Antibody design against a helical face of a Vibrio HEPN domain-containing protein

The surface this antibody Fv covers on its target, a HEPN domain-containing protein from Vibrio, is almost entirely helical. Leucines, a methionine and a tyrosine lie among charged and polar side chains. All structures and outcomes here come from computational prediction, and no binding was measured.

Target sequence: MVAKPEDFLETAKRIIESENCSEADQRSAISRSYYAMYHKVLSILDKEPWTYSGRGCHASLITYLEKDSANEESIEQSQLRRLSYLLKQSRDSRVLSDYKLEKEVSPELVKMSILTAEKCIDLADQLANTSGNNSSAG

Starting design: VH: QVQLVQSGAEVKKPGASVKVSCKASGYTYDVFLMNWVRQAPGQGLEWMGEILILFSNIYYDEKFQGRVTMTRDTSISTAYMELSRLRSDDTAVYYCARLRVLLDETKVYWGQGTTVTVSS VL: DIQMTQSPSFLSASVGDRVTITCRASQSVGNNLAWYQQKPEKAPKRLIYKASTLDSGVPSRFSGSGSGTEFTLTISSLQPEDFATYYCQQEFYAPYTFGQGTKLEIK

A model of the two together, with the target as the first chain:
Amino acid sequence: MVAKPEDFLETAKRIIESENCSEADQRSAISRSYYAMYHKVLSILDKEPWTYSGRGCHASLITYLEKDSANEESIEQSQLRRLSYLLKQSRDSRVLSDYKLEKEVSPELVKMSILTAEKCIDLADQLANTSGNNSSAG
Amino acid sequence: QVQLVQSGAEVKKPGASVKVSCKASGYTYDVFLMNWVRQAPGQGLEWMGEILILFSNIYYDEKFQGRVTMTRDTSISTAYMELSRLRSDDTAVYYCARLRVLLDETKVYWGQGTTVTVSS
Amino acid sequence: DIQMTQSPSFLSASVGDRVTITCRASQSVGNNLAWYQQKPEKAPKRLIYKASTLDSGVPSRFSGSGSGTEFTLTISSLQPEDFATYYCQQEFYAPYTFGQGTKLEIK
Repeated sequence: MVAKPEDFLETAKRIIESENCSEADQRSAISRSYYAMYHKVLSILDKEPWTYSGRGCHASLITYLEKDSANEESIEQSQLRRLSYLLKQSRDSRVLSDYKLEKEVSPELVKMSILTAEKCIDLADQLANTSGNNSSAG
Repeated sequence: QVQLVQSGAEVKKPGASVKVSCKASGYTYDVFLMNWVRQAPGQGLEWMGEILILFSNIYYDEKFQGRVTMTRDTSISTAYMELSRLRSDDTAVYYCARLRVLLDETKVYWGQGTTVTVSS
Repeated sequence: DIQMTQSPSFLSASVGDRVTITCRASQSVGNNLAWYQQKPEKAPKRLIYKASTLDSGVPSRFSGSGSGTEFTLTISSLQPEDFATYYCQQEFYAPYTFGQGTKLEIK
């Protein structure tokens, strides 16, 4: 069975519903929510995002969506910028969760991350199904 | 209880700038997504932008891009909205609000509003 | 941007009437829709979020329905304190636009 981006979000929700949800579990749920968004956005693009010198894959995706997608994608750049904004909101939460062990992760941040991922997936589905050229690879 | 208290009314001339403050009291470790909304006399509500307080991630409505600056000072739990190159049609009540973070369980908080009058 | 269009812009009604206000989004917002009530010189007050969930302390005569692009706010039996301006707001993605408003006047 092939995993889908939505499976990461379902895992995140299952983690926070568990009875002995630890802080590490909460951090994991934030991370899974972000990767659900990341892979979902990739799945609706016509092209592989450009690689930018000095940037990792996360920053490269955001830069591509914001600045360089207009002539590469059938989806309007203004809509790709909205996806970029949602990614940016959750990217910083993922960095906090994965790397900043000394910083507190609040229950509100976990909830915001899951809600943002849900909105990102809903928007991406809407954009994949609207009137543009829907020739993206499966 | 979170409470949002805004700075007082301002009268400005065209071309000037205004900076409205919004102090949050009762703050906990909540993630704040602070919104700025304005309402011209007799008109509807107009969303201007939002700032995620924790990380200073900002989205401005395009119509204010280049004239609006949203900032925060977490040490005093205060958010700011500055609007530059004021015109007479910027006359409005300006609200700060916590609207959409944790929509299903988060209480909505509005500041009392700050009247900005732009006249020659 | 998602445009939000309310109908009607003005509504005159009597105490006890059933009132329905509609809000149309230019593209789907799922259930990401809130309704606000605003009285003169006051900040708006949220009545409903997620299209149909009643906010705490809001009387049960208020109800919301709809999803996607079409939403309704219903007041089942209008009370004197309900005369106000009502706004819908989409909360799907920024800019989080408001409808133009519906002024509800006493007849």

Binder residues carry H: for the heavy chain or L: for the light chain, and residues without a prefix belong to the target. Numbering runs sequentially along each chain and follows no antibody scheme.

1. The first candidate makes the change L:F92N in CDR-L3, and predicted binding is essentially unchanged. The phenylalanine lies against Asp122, Leu123 and Gln126, whereas the asparagine hydrogen bonds to Lys119 through both backbone and side chain. Elsewhere, the salt bridge from L:Asp1 to Arg82 disappears. The new polar contacts may roughly repay what is lost. The starting design is kept.

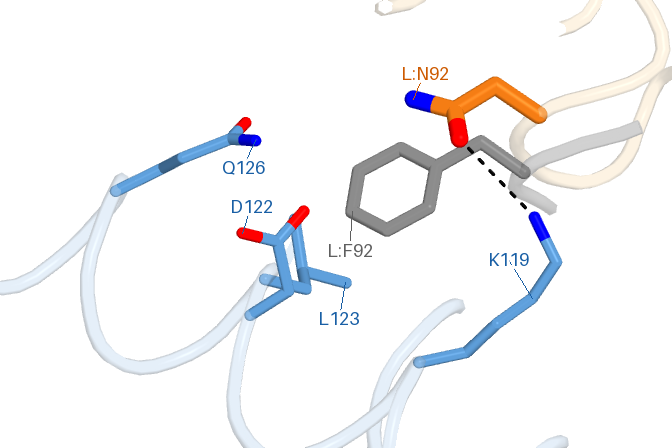
L:F92N beside Lys119, Asp122, Leu123 and Gln126, with the old side chain gray, the new one orange and target residues blue. Here and below, any dashes link polar atoms that lie close in one sampled model; only those that persist from model to model count as bonds in the text.

2. Combining H:L33Y in CDR-H1, H:E50L and H:Y59R in CDR-H2, and L:N32D in CDR-L1 gives a candidate that ranks far worse. It cannot be placed reliably on the target, so its contacts are unknown. Beforehand, H:Glu50 hydrogen bonds to Tyr85 and H:Tyr59 to Arg82. Leucine cannot make the former bond, and arginine would bring a like charge toward Arg82. Either could hurt, but no single change can be blamed, and all are dropped.

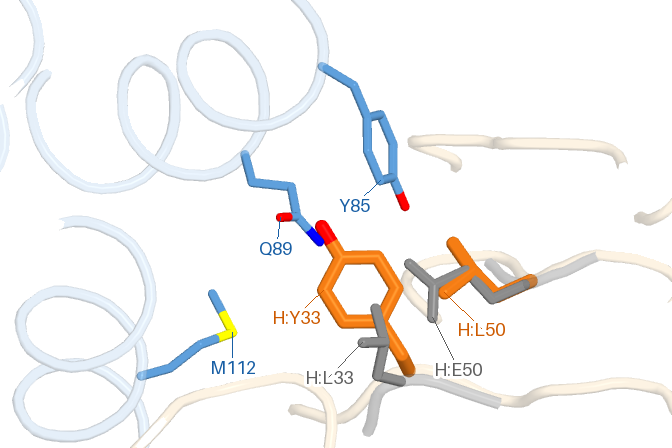
H:L33Y and H:E50L laid onto the earlier design's pose, near Tyr85, Gln89 and Met112.

3. With H:Y29S in CDR-H1 and H:L52N in CDR-H2, predicted affinity increases greatly. Neither residue at H:29 keeps a stable contact with the target. At H:52, a leucine resting on Met112 becomes an asparagine hydrogen bonded to Gln89. Amides pair well because each can donate and accept, so this bond is a plausible cause, although the changes are not tested separately. This candidate becomes the best design so far.

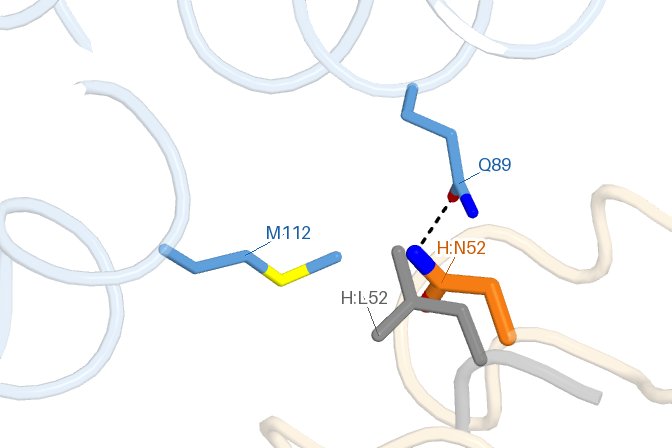
H:L52N with Gln89 and Met112.

4. The next candidate carries H:N52E, H:I58W, H:L102G and L:S28T, and it ranks worse than the best design so far. H:Glu52 still touches Gln89 but loses the hydrogen bond and puts a negative charge near Asp92. In CDR-H3, glycine removes the packing of H:Leu102 against Lys119. Both effects may contribute. H:58 still only grazes Tyr85, and L:28 keeps its backbone bond to Gln126. None of these changes is retained.

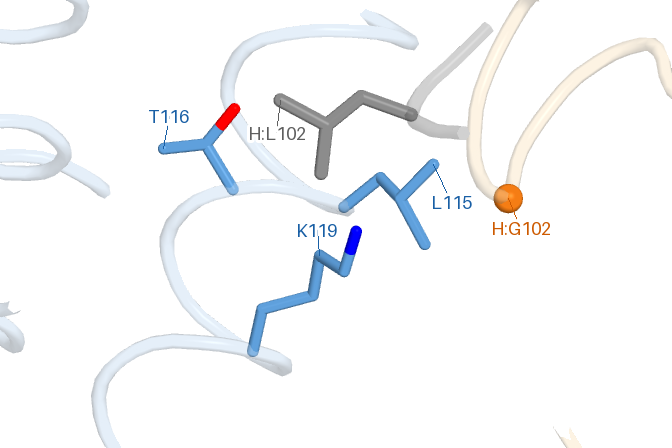
H:L102G near Leu115, Thr116 and Lys119.

5. On its own, H:L33Y is expected to hurt. The tyrosine preserves the leucine's contact with Met112 and also packs against and hydrogen bonds to Gln89. However, H:Asn52 loses its bond to Gln89, and H:Tyr59 lets go of Arg82. The larger ring appears to compete for a partner that is already well served, so H:Leu33 stays.

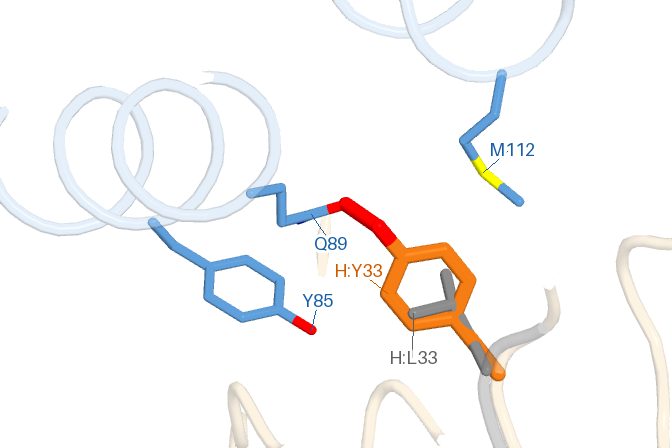
H:L33Y among Tyr85, Gln89 and Met112.

6. Predicted binding is improved by L:N32Y in CDR-L1. The asparagine hydrogen bonds to Lys119, while the tyrosine lies against Lys119 and Asp122 and hydrogen bonds to the aspartate. A ring can cover the hydrocarbon stretch of a lysine while its hydroxyl reaches a neighbouring carboxylate, which probably outweighs the bond lost between H:Tyr59 and Arg82. The change joins the best design so far.

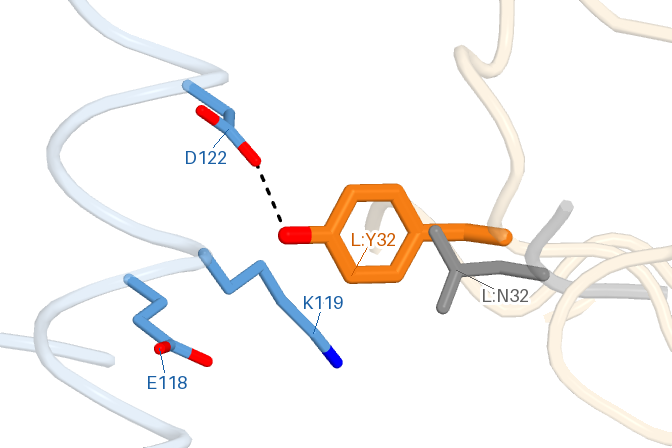
L:N32Y next to Glu118, Lys119 and Asp122.

7. H:V101A in CDR-H3 leaves predicted affinity about the same. The valine has no persistent target contact in this design, and the alanine only brushes Leu115, so there seems little to lose. H:Glu105 gains a salt bridge to Lys111 while H:Arg100 approaches the like-charged Lys119, effects that may cancel. Valine is kept.

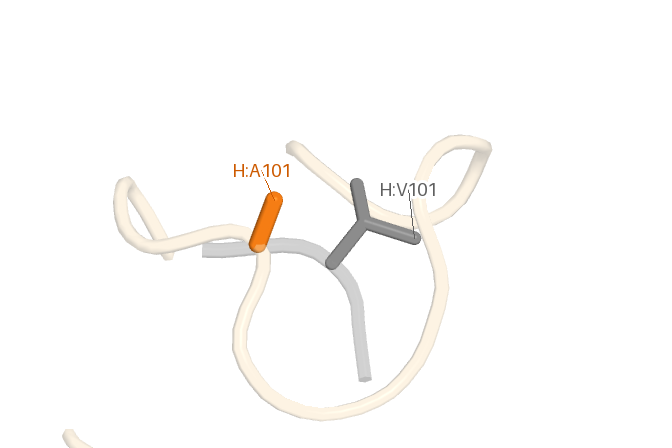
H:V101A, with no target residue close enough to be drawn.

8. When L:Y93N and L:P95W are made together in CDR-L3, predicted binding is sharply reduced. L:Tyr93 hydrogen bonds to Gln79 and sits against Arg82 and Leu123, but the asparagine contacts Tyr85 instead. The tryptophan presses on Arg82, which the proline hardly reaches. The binder shifts, losing the H:Asn52 bond to Gln89 and the L:Asp1 salt bridge. Moving bulk from one loop position to another may unseat it. Both changes are discarded.

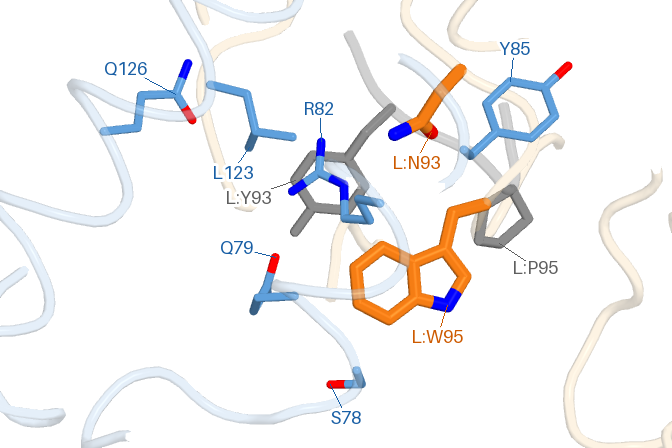
L:Y93N and L:P95W with Gln79, Arg82, Tyr85 and Leu123.

9. A candidate with H:F32Y, H:D104G, H:E105G and L:F92L ranks better. H:Tyr32 just reaches Met112, where the phenylalanine has no lasting contact. The CDR-H3 glycines do not engage the target, so the H:Asp104 salt bridge to Lys111 goes. L:Leu92 holds on to Asp122 and Leu123 but not Gln126. Elsewhere, H:Asn57 gains contact with Lys88 and L:Tyr32 bonds to the Lys119 backbone, while light-chain bonds to Gln79 and Gln126 are lost. These contacts do not clearly explain the gain, though the glycines may let the loop settle differently. All four changes enter the best design so far.

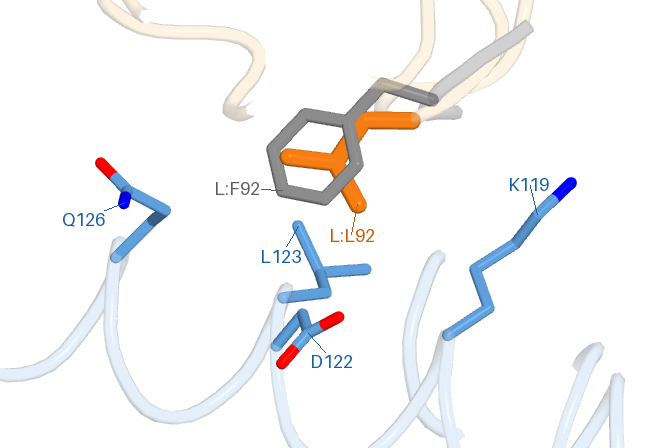
L:F92L beside Lys119, Asp122, Leu123 and Gln126.

10. After H:F55N in CDR-H2, the design ranks about level. The phenylalanine covers Asp92, Ser93 and Leu96, whereas the asparagine hydrogen bonds to the backbone of Lys88 and Gln89. Nearby, H:Asn57 trades its bond to Asp92 for bonds to Gln89 and the Tyr85 backbone. A polar network seems able to stand in for the ring without surpassing it, and H:Phe55 remains.

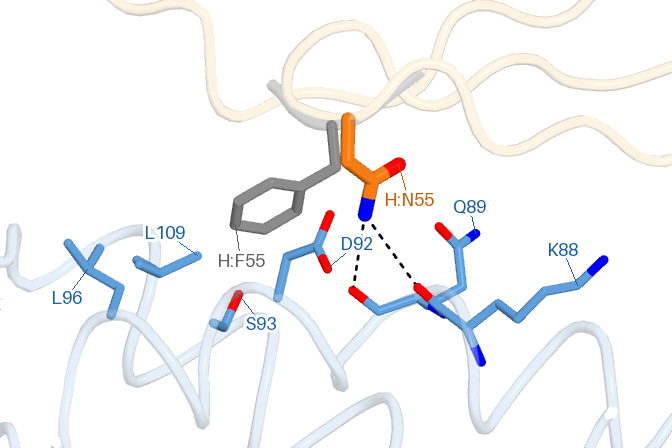
H:F55N near Lys88, Gln89, Asp92, Ser93 and Leu96.

11. At the same position, H:F55V decreases predicted affinity. Valine reaches Asp92 but not Ser93 or Leu96, and H:Asn57 again loses its bond to Asp92. The likely difficulty is that valine gives up the ring's coverage and, unlike asparagine, has no polar group to offer in return. The change is set aside.

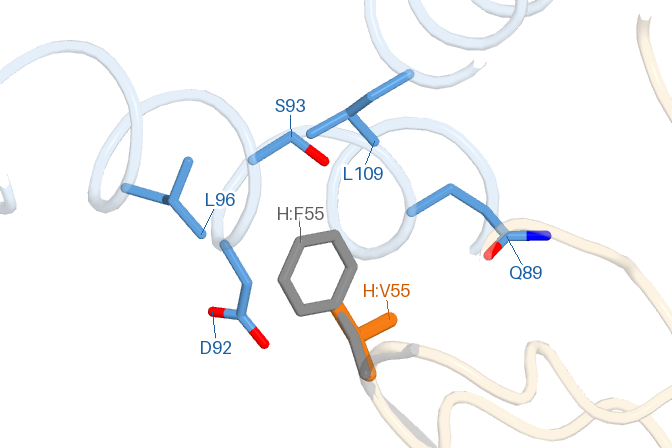
H:F55V near Asp92, Ser93 and Leu96.

12. Pairing H:N52R with H:L103D is expected to hurt substantially. The arginine replaces the asparagine's bond to Gln89 with bonds to that residue's backbone and to Ser93, while H:Leu54, H:Asn57 and H:Tyr59 each lose packing. In CDR-H3, H:103 loses its backbone bond to Lys111, and the aspartate forms no salt bridge despite its opposite charge. Crowding of CDR-H2, loosening of CDR-H3 or both could be responsible. Neither change is kept.

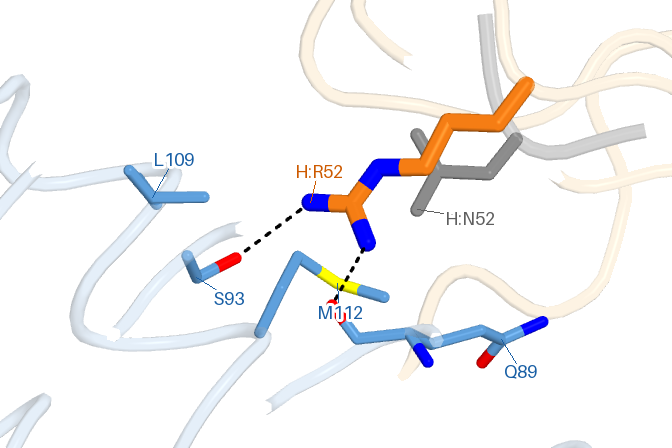
H:N52R with Gln89, Ser93, Leu109 and Met112.

13. With H:N57E and H:V101R, predicted affinity decreases steeply. H:Glu57 gains a salt bridge to Arg91 but sets its charge beside Asp92, the asparagine's hydrogen-bond partner. H:Val101 by now nestles against Lys111, Met112 and Leu115, whereas the arginine merely skims Leu115, and the binder moves on the target. Charge repulsion and lost nonpolar packing are both plausible causes. The candidate is dropped.

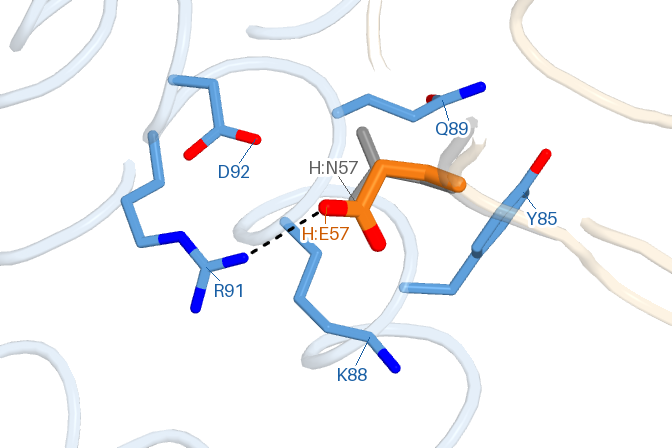
H:N57E among Lys88, Gln89, Arg91 and Asp92.

14. The candidate bearing H:F55L and H:R100Y ranks worse. Like valine, leucine at H:55 keeps Asp92 but leaves Ser93 and Leu96. H:Arg100 has only a glancing contact with Glu108, and the tyrosine finds no regular partner. The bonds from H:Asn52 to Gln89 and H:Asn57 to Asp92 also go. The resemblance to H:F55V points toward H:55, without clearing H:100. Neither change goes forward.

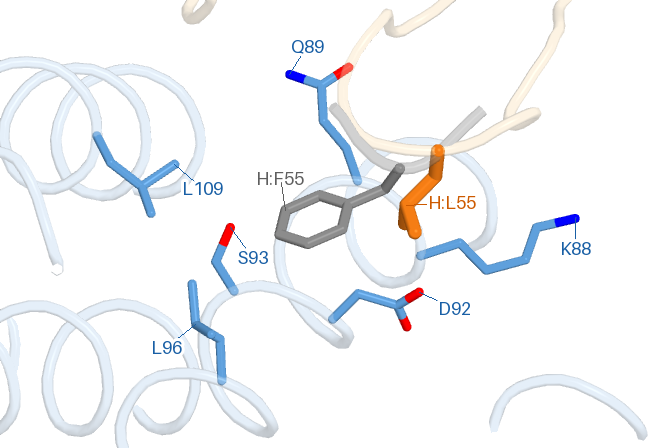
H:F55L near Gln89, Asp92, Ser93 and Leu96.

15. H:N57P, H:L102I, L:Y93W and L:Y96N together leave predicted binding much the same. H:Pro57 loses the bond to Asp92 but rests on Tyr85, Lys88 and Gln89, and H:102 stays at the fringe of Lys111. L:Trp93 leaves Arg82 and spreads over Gln79, Leu123, Gln126 and Leu127. L:96 switches its hydrogen bond from Lys119 to Arg82, which loses its links to L:Asp1 and L:Ala94. Gains and losses appear to balance, and the best design so far stands.

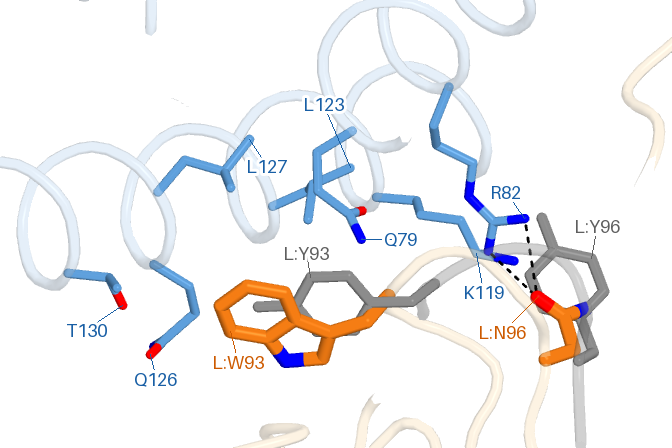
L:Y93W and L:Y96N with Gln79, Arg82, Lys119, Leu123, Gln126 and Leu127.

The best design overall is candidate 9, which carries H:Y29S, H:F32Y, H:L52N, H:D104G, H:E105G, L:N32Y and L:F92L. It ranks far better than the start, and its interface is predicted with confidence.

Final design: VH: QVQLVQSGAEVKKPGASVKVSCKASGYTSDVYLMNWVRQAPGQGLEWMGEINILFSNIYYDEKFQGRVTMTRDTSISTAYMELSRLRSDDTAVYYCARLRVLLGGTKVYWGQGTTVTVSS VL: DIQMTQSPSFLSASVGDRVTITCRASQSVGNYLAWYQQKPEKAPKRLIYKASTLDSGVPSRFSGSGSGTEFTLTISSLQPEDFATYYCQQELYAPYTFGQGTKLEIK

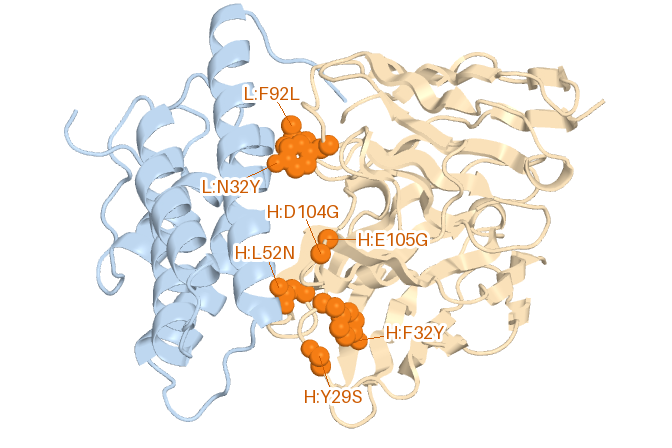
The final complex, with the target pale blue, the binder pale orange and side chains that differ from the start as orange spheres.

On the heavy-chain side, the predictions favor compact, neutral polar residues facing Gln89 and Asp92, as H:Asn52 and H:Asn57 are, with H:Glu50 and H:Tyr59 holding Tyr85. At H:55 they favor a ring that covers Ser93 and Leu96, or an asparagine that bonds to the helix backbone, over an aliphatic side chain. The patch around Leu109, Met112 and Leu115 is met by the modest nonpolar side chains of H:Val31, H:Leu54 and H:Val101. A salt bridge from CDR-H3 to Lys111 appears dispensable.

On the light-chain side, the clearest preference is for tyrosine at L:32, against Lys119 and Asp122. L:92 seems tolerant, and an aromatic residue at L:93 near Leu123 looks preferable, though that evidence comes from combined changes. The predictions argue against tyrosine at H:33 and valine at H:55. Less certainly, since these changes never appear alone, they also disfavor acidic residues near Asp92, arginine at H:52 or H:101, and a bulky side chain at L:95.